A minibinder against a Pezizomycotina SSCRP protein

The starting design is a helical minibinder of 93 residues that lays its fourth helix across loops and strands of its target, an SSCRP protein from Pezizomycotina.

Target sequence: MFLSSALTLLTLASTAFAHPSLTPRDAQTVHLTFHGGPASYSMEFAADGVVHQTNNDIAVSIIDAPDYFAQSNCHFVTDGPVAFVSSISPQGVQQLLVGPPQPIRSVSCSGVCLPTYSDCYINGQPQGTCCAGYCAANKCRPWVNPYA

Starting design: SKEEREKVLKEVKKLIKKAIKKLKKEGAEEELRILENIRRKLESGEVEFTEEELREMKEDLESYLKHGNIKQFSQSLQFYSFLVRVYLEHKNQ

The two are predicted to dock like this:
């Protein structure tokens, strides 16, 4: 009991404190759809920093990210040089455009964003970035096309 | 009314000039390019936002100038850029 005081430190630090299971429910679920012309594939995973292989060789030109701030919070691995450009489809779907179109080898996502209709401002203090949409009237609002 | 829309548009144009100065100071080149494009289209009349859209834009500009939250303002600029694009697509149909 006594004597191993340094080891009590160690036990607590190595297992209980580093990754308490009390936060797995805090990792947001990410839904991505990768488009290459008529071909597509989808992925669903937790935004917990784990790397996911796509195992798909289609040349991807558009990535739909309807529920997560993938532009900032995701990392996409490609074989060649790539640029990702934010876009919103006419239907209000949040997207990344891939230039040049090419296979995506893997993806990892981490970090918290604010769900639609969450408070993005409380008492003049910013609360974070919206997962999809923008901060207006202190809440995250969805992308809406007024002509659709 | 049309008169109220023009009054808000004038206020928005003034706020855009202030926001551009602030974005330059912060080195926010991408946000600056987006806002400059929006400004040009509003000033030329190529794009016409409704009074309600202009009032929302006014609030977002005022919030950025007051609080300095560039990430939130960047998302607002993505929305206004989207509105510009869908306006022009609709106009050309």
């Amino acid at each position: 009991m006594f004597l191993s005081s340094a080891l009590t430190l160690l036990t607590l630090a190595s297992t209980a404190f580093a990754h308490p299971s009390l936060t797995p429910r805090d990792a947001q679920t990410v839904h991505l759809t990768f488009h290459g012309g008529p071909a597509s594939y989808s992925m669903e995973f937790a935004a917990d920093g784990v790397v996911h292989q796509t195992n798909n060789d289609i040349a991807v030109s558009i990535i739909d990210a309807p529920d997560y701030f993938a532009q900032s919070n995701c990392h996409f691995v490609t074989d060649g040089p790539v640029a990702f450009v934010s876009s919103i489809s006419p239907q209000g779907v949040q997207q990344l455009l891939v230039g040049p179109p090419q296979p995506i080898r893997s993806v990892s996502c981490s970090g918290v964003c604010l769900p639609t209709y969450s408070d993005c401002y409380i008492n003049g203090q910013p609360q974070g970035t919206c997962c999809a949409g923008y901060c207006a009237a202190n809440k995250c609002r969805p992308w809406v096309n007024p002509y659709a | 009314s049309k008169e109220e829309r023009e009054k808000v548009l004038k206020e928005v144009k003034k706020l855009i000039k202030k926001a551009i100065k602030k974005l330059k100071k912060e080195g926010a080149e991408e946000e600056l390019r987006i806002l400059e494009n929006i400004r040009r289209k509003l000033e030329s009349g190529e794009v016409e936002f409704t009074e309600e859209e202009l009032r929302e834009m006014k609030e977002d500009l005022e919030s950025y100038l007051k609080h300095g939250n560039i990430k939130q303002f960047s998302q607002s600029l993505q929305f206004y850029s989207f509105l510009v694009r869908v306006y022009l697509e609709h106009k050309n149909q």

Near the beginning of that helix, binder residues K71, Q72 and Q75 meet a target patch that includes Y121, T129, C130 and C135. In the middle, the binder's F79 and F82 face the target's I88, Y134 and W143 to N145. Toward the end, the binder's L83, V86, Y87 and H90 gather around target P146 and Y147.

All structures and changes in binding described here are computed, not measured. Each variant is compared with the reference, the best design so far, which at first is the starting design.

Problem. True or false: relative to the reference, F79V is predicted to favor binding to the target.

Solution. False; it is predicted to disfavor binding. Binder F79, midway along helix 4, rests against target Y134 and W143. Valine is also hydrophobic, but is probably too short to reach them well. The variant cannot be placed reliably on the target, so its own contacts are unknown.

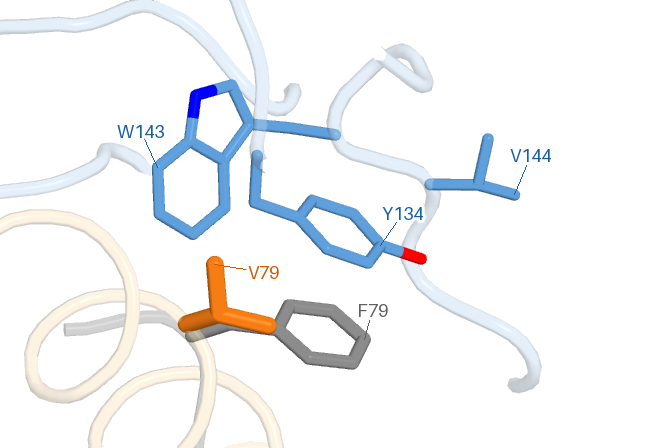
F79V beside target Y134, W143 and V144, with the old side chain in gray, the new one in orange and target residues in blue. Here and below, any dashes link polar atoms that lie close in one sampled model; the text follows the consensus of the predictions, so the two can differ.

Problem. Is Y87W expected to raise or lower affinity?

Solution. It is expected to lower it. Binder Y87 lies against target Y147 near the end of helix 4. Tryptophan keeps an aromatic face, but its larger double ring may not fit the same space. With no dependable model of this complex, that remains an inference.

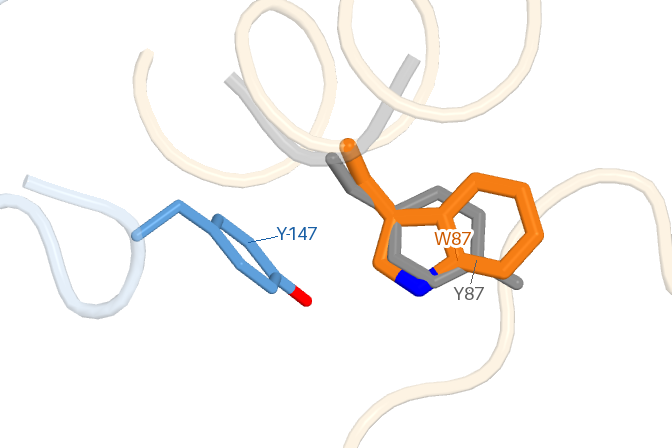
Y87W superimposed on the reference pose, next to target Y147.

Problem. Say whether Q75L helps or hurts predicted binding.

Solution. It hurts, by a wide margin. Binder Q75, in helix 4, touches target T129 and C130 and hydrogen-bonds to the backbone of C130. Leucine is similar in size but has no amide to make that bond, which may be why the variant finds no clear binding position.

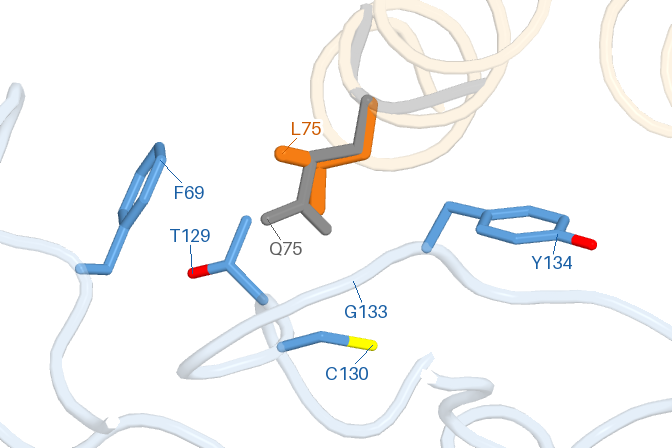
Q75L overlaid on the reference pose, among target F69, T129, C130 and Y134.

Problem. Does R85Y cost anything in predicted binding?

Solution. Yes, modelled binding weakens. From helix 4, binder R85 hydrogen-bonds to the backbone of I88, in a target strand. Arginine is a long, flexible donor, and the stiffer tyrosine probably cannot bring its hydroxyl to the same spot. How the variant sits is uncertain.

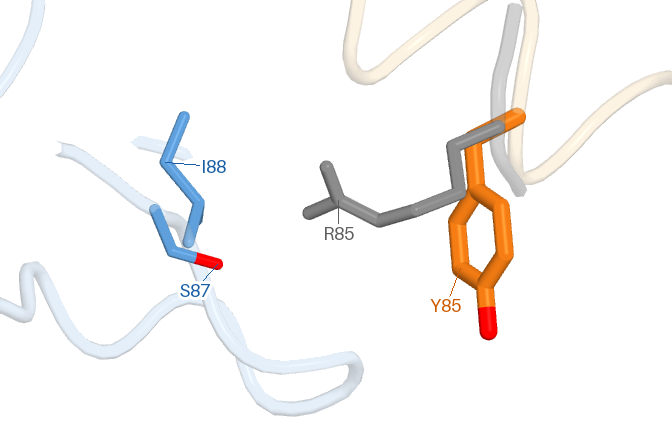
R85Y with target S87 and I88.

Problem. True or false: Q75V is expected to bind the target better than the reference does.

Solution. False; it is expected to bind far worse, and no trustworthy arrangement of the complex emerges. Like leucine, valine cannot replace the hydrogen bond from binder Q75 to the backbone of target C130, and it is also shorter and less suited to a helix. Both results suggest that the polar tip of glutamine matters here.

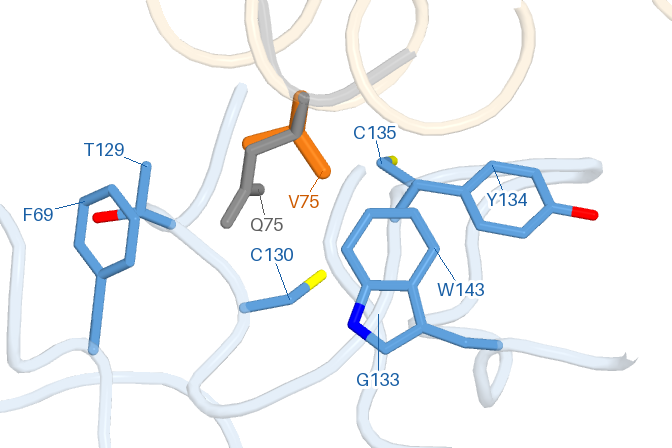
Q75V placed on the reference pose, with target residues including F69, T129, C130 and Y134.

Problem. Is F82K expected to enhance or reduce affinity?

Solution. It is expected to reduce it greatly. The ring of binder F82, in helix 4, nestles between I88 on a target strand and V144 and N145 on a target loop. Lysine would put a charge into this largely nonpolar site, probably at the cost of shedding water, although the variant's placement is unresolved.

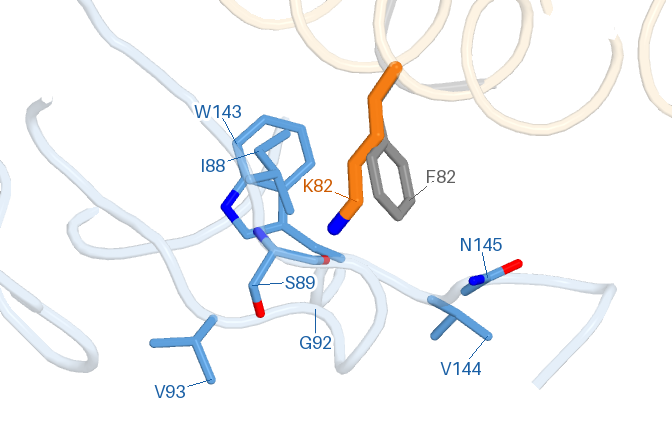
F82K superimposed on the reference pose, with target residues including I88, S89, V144 and N145.

Problem. Say whether F82S is predicted to help or hurt binding.

Solution. It is predicted to hurt. Serine is small and polar, and would presumably leave empty the space that binder F82 fills against target I88, V144 and N145. There is no reliable structure to show why the penalty is milder than with lysine.

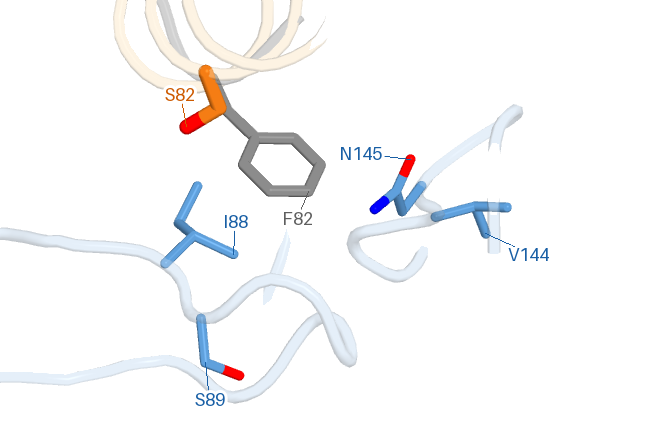
F82S overlaid on the reference pose, near target I88, S89, V144 and N145.

Problem. Does V86F carry a cost in modelled binding?

Solution. Yes, a large one. Binder V86, one helical turn beyond F82, sits against target N145 and Y147. A phenyl ring needs much more room than valine and may push this loop away from the helix. The modelled complex is too uncertain to confirm a clash.

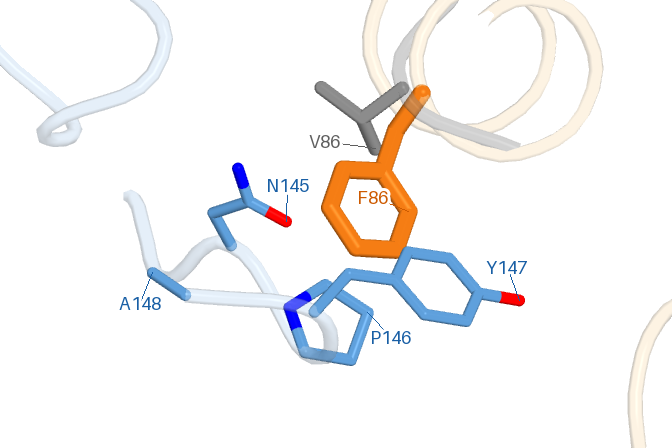
V86F placed on the reference pose, beside target N145, P146, Y147 and A148.

Problem. True or false: V86K would improve predicted binding over the reference.

Solution. False; predicted binding falls sharply, and the binder has no well-defined position. A long, charged side chain replaces the compact one that meets target N145 and Y147. Together with V86F, this suggests a snug site with little tolerance for larger residues, whether nonpolar or charged.

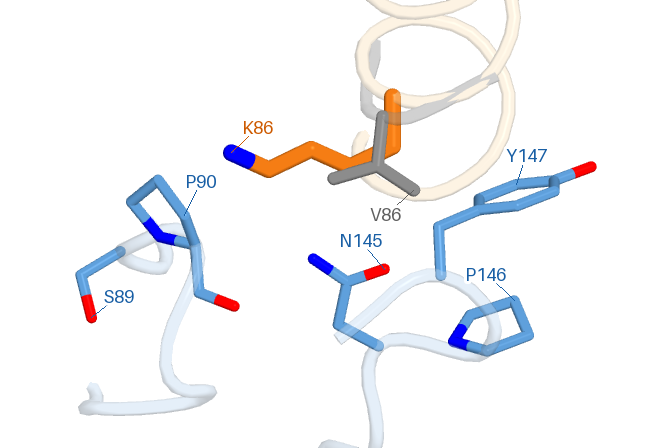
V86K superimposed on the reference pose, with target S89, P90 and N145 to Y147.

Problem. Is F82I expected to strengthen or weaken binding?

Solution. It is expected to weaken it severely. Isoleucine preserves the hydrophobic character of binder F82, but it is shorter and branches close to the backbone. It probably cannot span target I88, V144 and N145 as the flat ring does, though its contacts cannot be assigned.

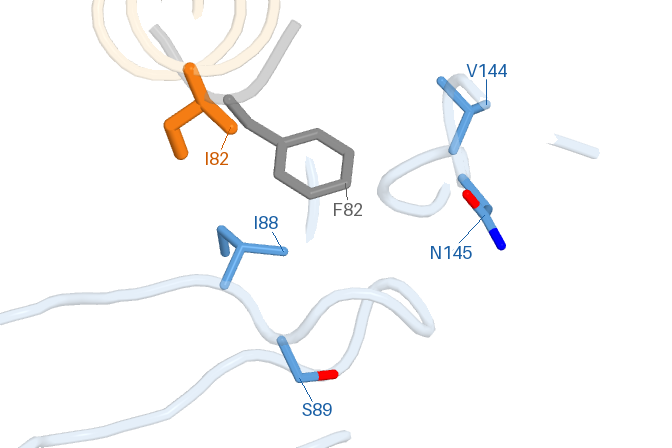
F82I among target I88, S89, V144 and N145.

Problem. Say whether F82M helps or hurts computed binding.

Solution. It hurts a great deal, and again the binding position is in doubt. Methionine is long, nonpolar and adaptable, yet it does not stand in for binder F82 against target I88, V144 and N145. Since lysine, serine and isoleucine also fall short, the site seems to favor the broad, rigid ring itself.

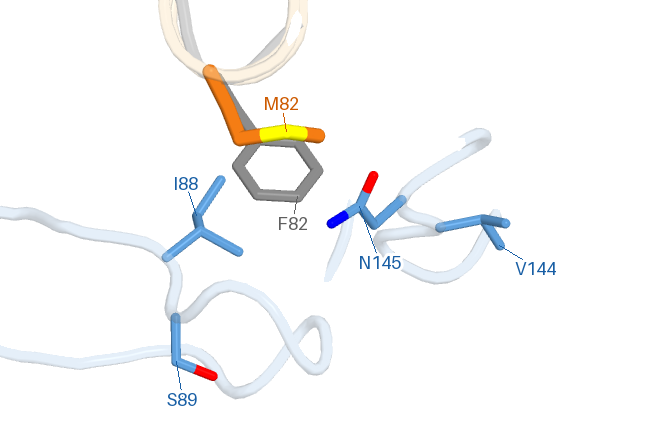
F82M overlaid on the reference pose, facing target I88, S89, V144 and N145.

Problem. Does S76F give up any predicted binding?

Solution. Yes, the predicted loss is large. Binder S76, in helix 4, only grazes target Y134. Light contact need not mean spare room, and phenylalanine may crowd the target strand there, though no convincing complex is available to check. The starting design remains the reference.

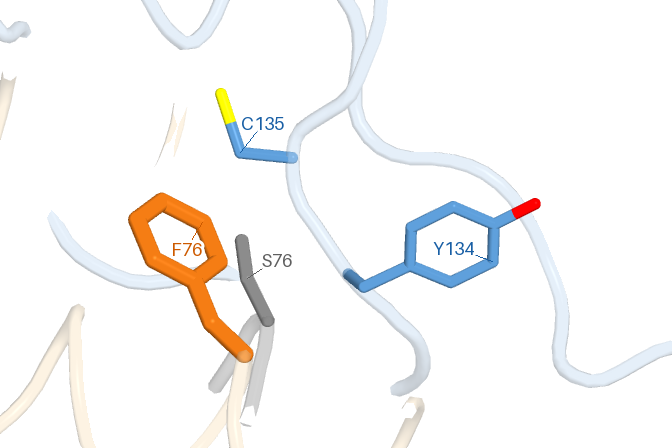
S76F next to target Y134 and C135.

Problem. True or false: relative to the reference, Q72I is predicted to favor binding.

Solution. True, and strongly so. Binder Q72, early in helix 4, lies against target Y121 and C135 and hydrogen-bonds to the backbone of target G128. Isoleucine gives up that bond, keeps the packing and adds target P126. Elsewhere, binder E56 comes into contact with target A136.

Tyrosine, proline and cysteine offer a mostly nonpolar surface, and covering it with a hydrophobic side chain probably outweighs the lost bond. Q72I is carried forward, and this variant becomes the reference.

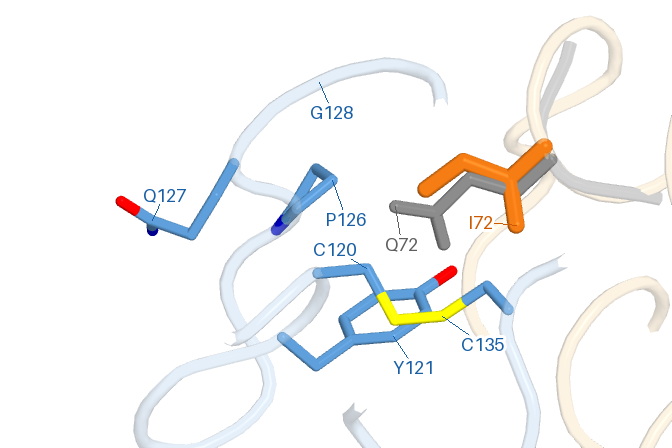
Q72I with target residues including Y121, P126, G128 and C135.

Problem. Is E53D, added to Q72I, expected to raise or lower affinity?

Solution. It is expected to lower it substantially. Binder E53, in helix 3, just brushes target P146. Aspartate keeps the charge but is one carbon shorter and makes no consistent contact with the target. Binder H67 also loses its contact with target Y121.

Aspartate is less favorable in a helix than glutamate and may unsettle helix 3, but the contacts do not fully explain so large an effect. The mutation is dropped.

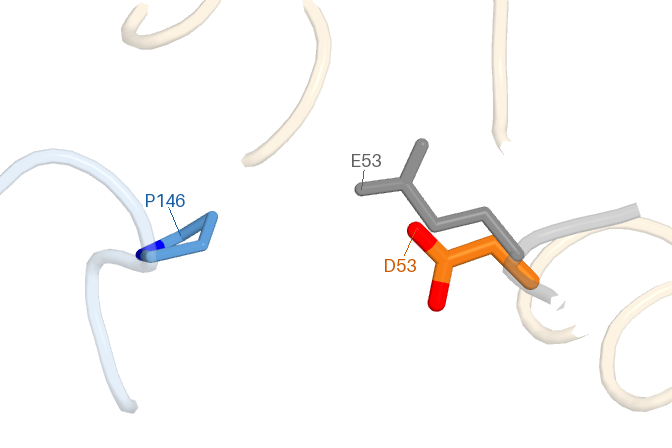
E53D with target P146.

Problem. Say whether F79Q, added to Q72I, helps or hurts predicted binding.

Solution. It helps. Like the phenylalanine it replaces, binder Q79 lies against target Y134 and W143, and it also touches target V144 and hydrogen-bonds to its backbone. Binder S76 gains a hydrogen bond to the backbone of target C135, binder I72 reaches target G128, and binder F82 reaches target S89. A hydrogen bond between binder S63 and target Y121 is lost.

Set beside F79V, which is made on the starting design, this suggests that position 79 needs reach more than an aromatic ring, and benefits from a polar tip. F79Q is kept.

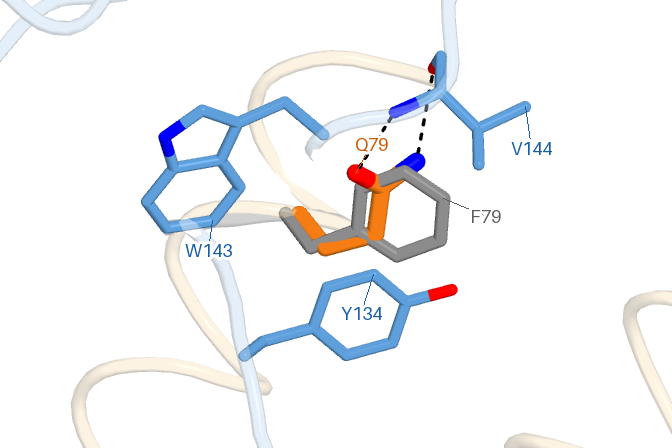
F79Q beside target Y134, W143 and V144.

The best design of the series is Q72I/F79Q. It is predicted to bind far better than the starting design, and its interface is modelled with confidence.

Final design: SKEEREKVLKEVKKLIKKAIKKLKKEGAEEELRILENIRRKLESGEVEFTEEELREMKEDLESYLKHGNIKIFSQSLQQYSFLVRVYLEHKNQ

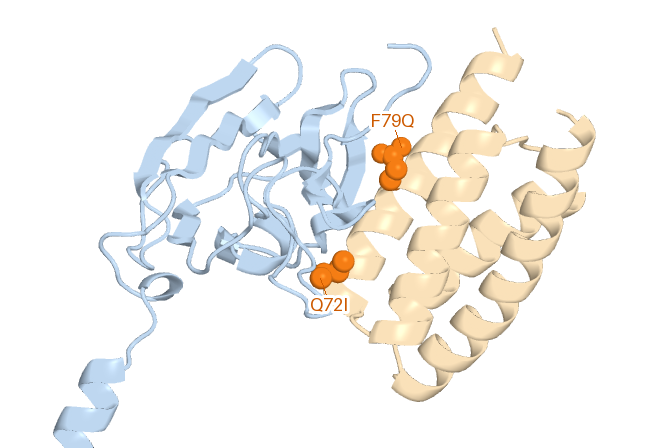
The whole Q72I/F79Q complex, with the target in pale blue, the binder in pale orange and the mutated side chains as orange spheres.

Against this target, the predictions favor a helix that combines close nonpolar packing with hydrogen bonds to the target's backbone. For packing, they favor a hydrophobic isoleucine at binder position 72 against target Y121, P126 and C135, and a phenylalanine at 82 between target I88 and V144. A compact valine at 86 and a tyrosine at 87 suit the target loop around P146 and Y147. For hydrogen bonds, they favor binder Q75, S76, Q79 and R85, which reach the backbone of target C130, C135, V144 and I88, respectively. From helix 3, binder E56 and H67 add contacts with target Y134 and Y121, although no variant tests them directly.

The predictions disfavor nonpolar replacements for binder Q75, a short side chain such as valine at 79, and loss of the ring at 82. They also count against extra bulk at 76, 86 or 87, tyrosine in place of R85, and shortening E53 to aspartate.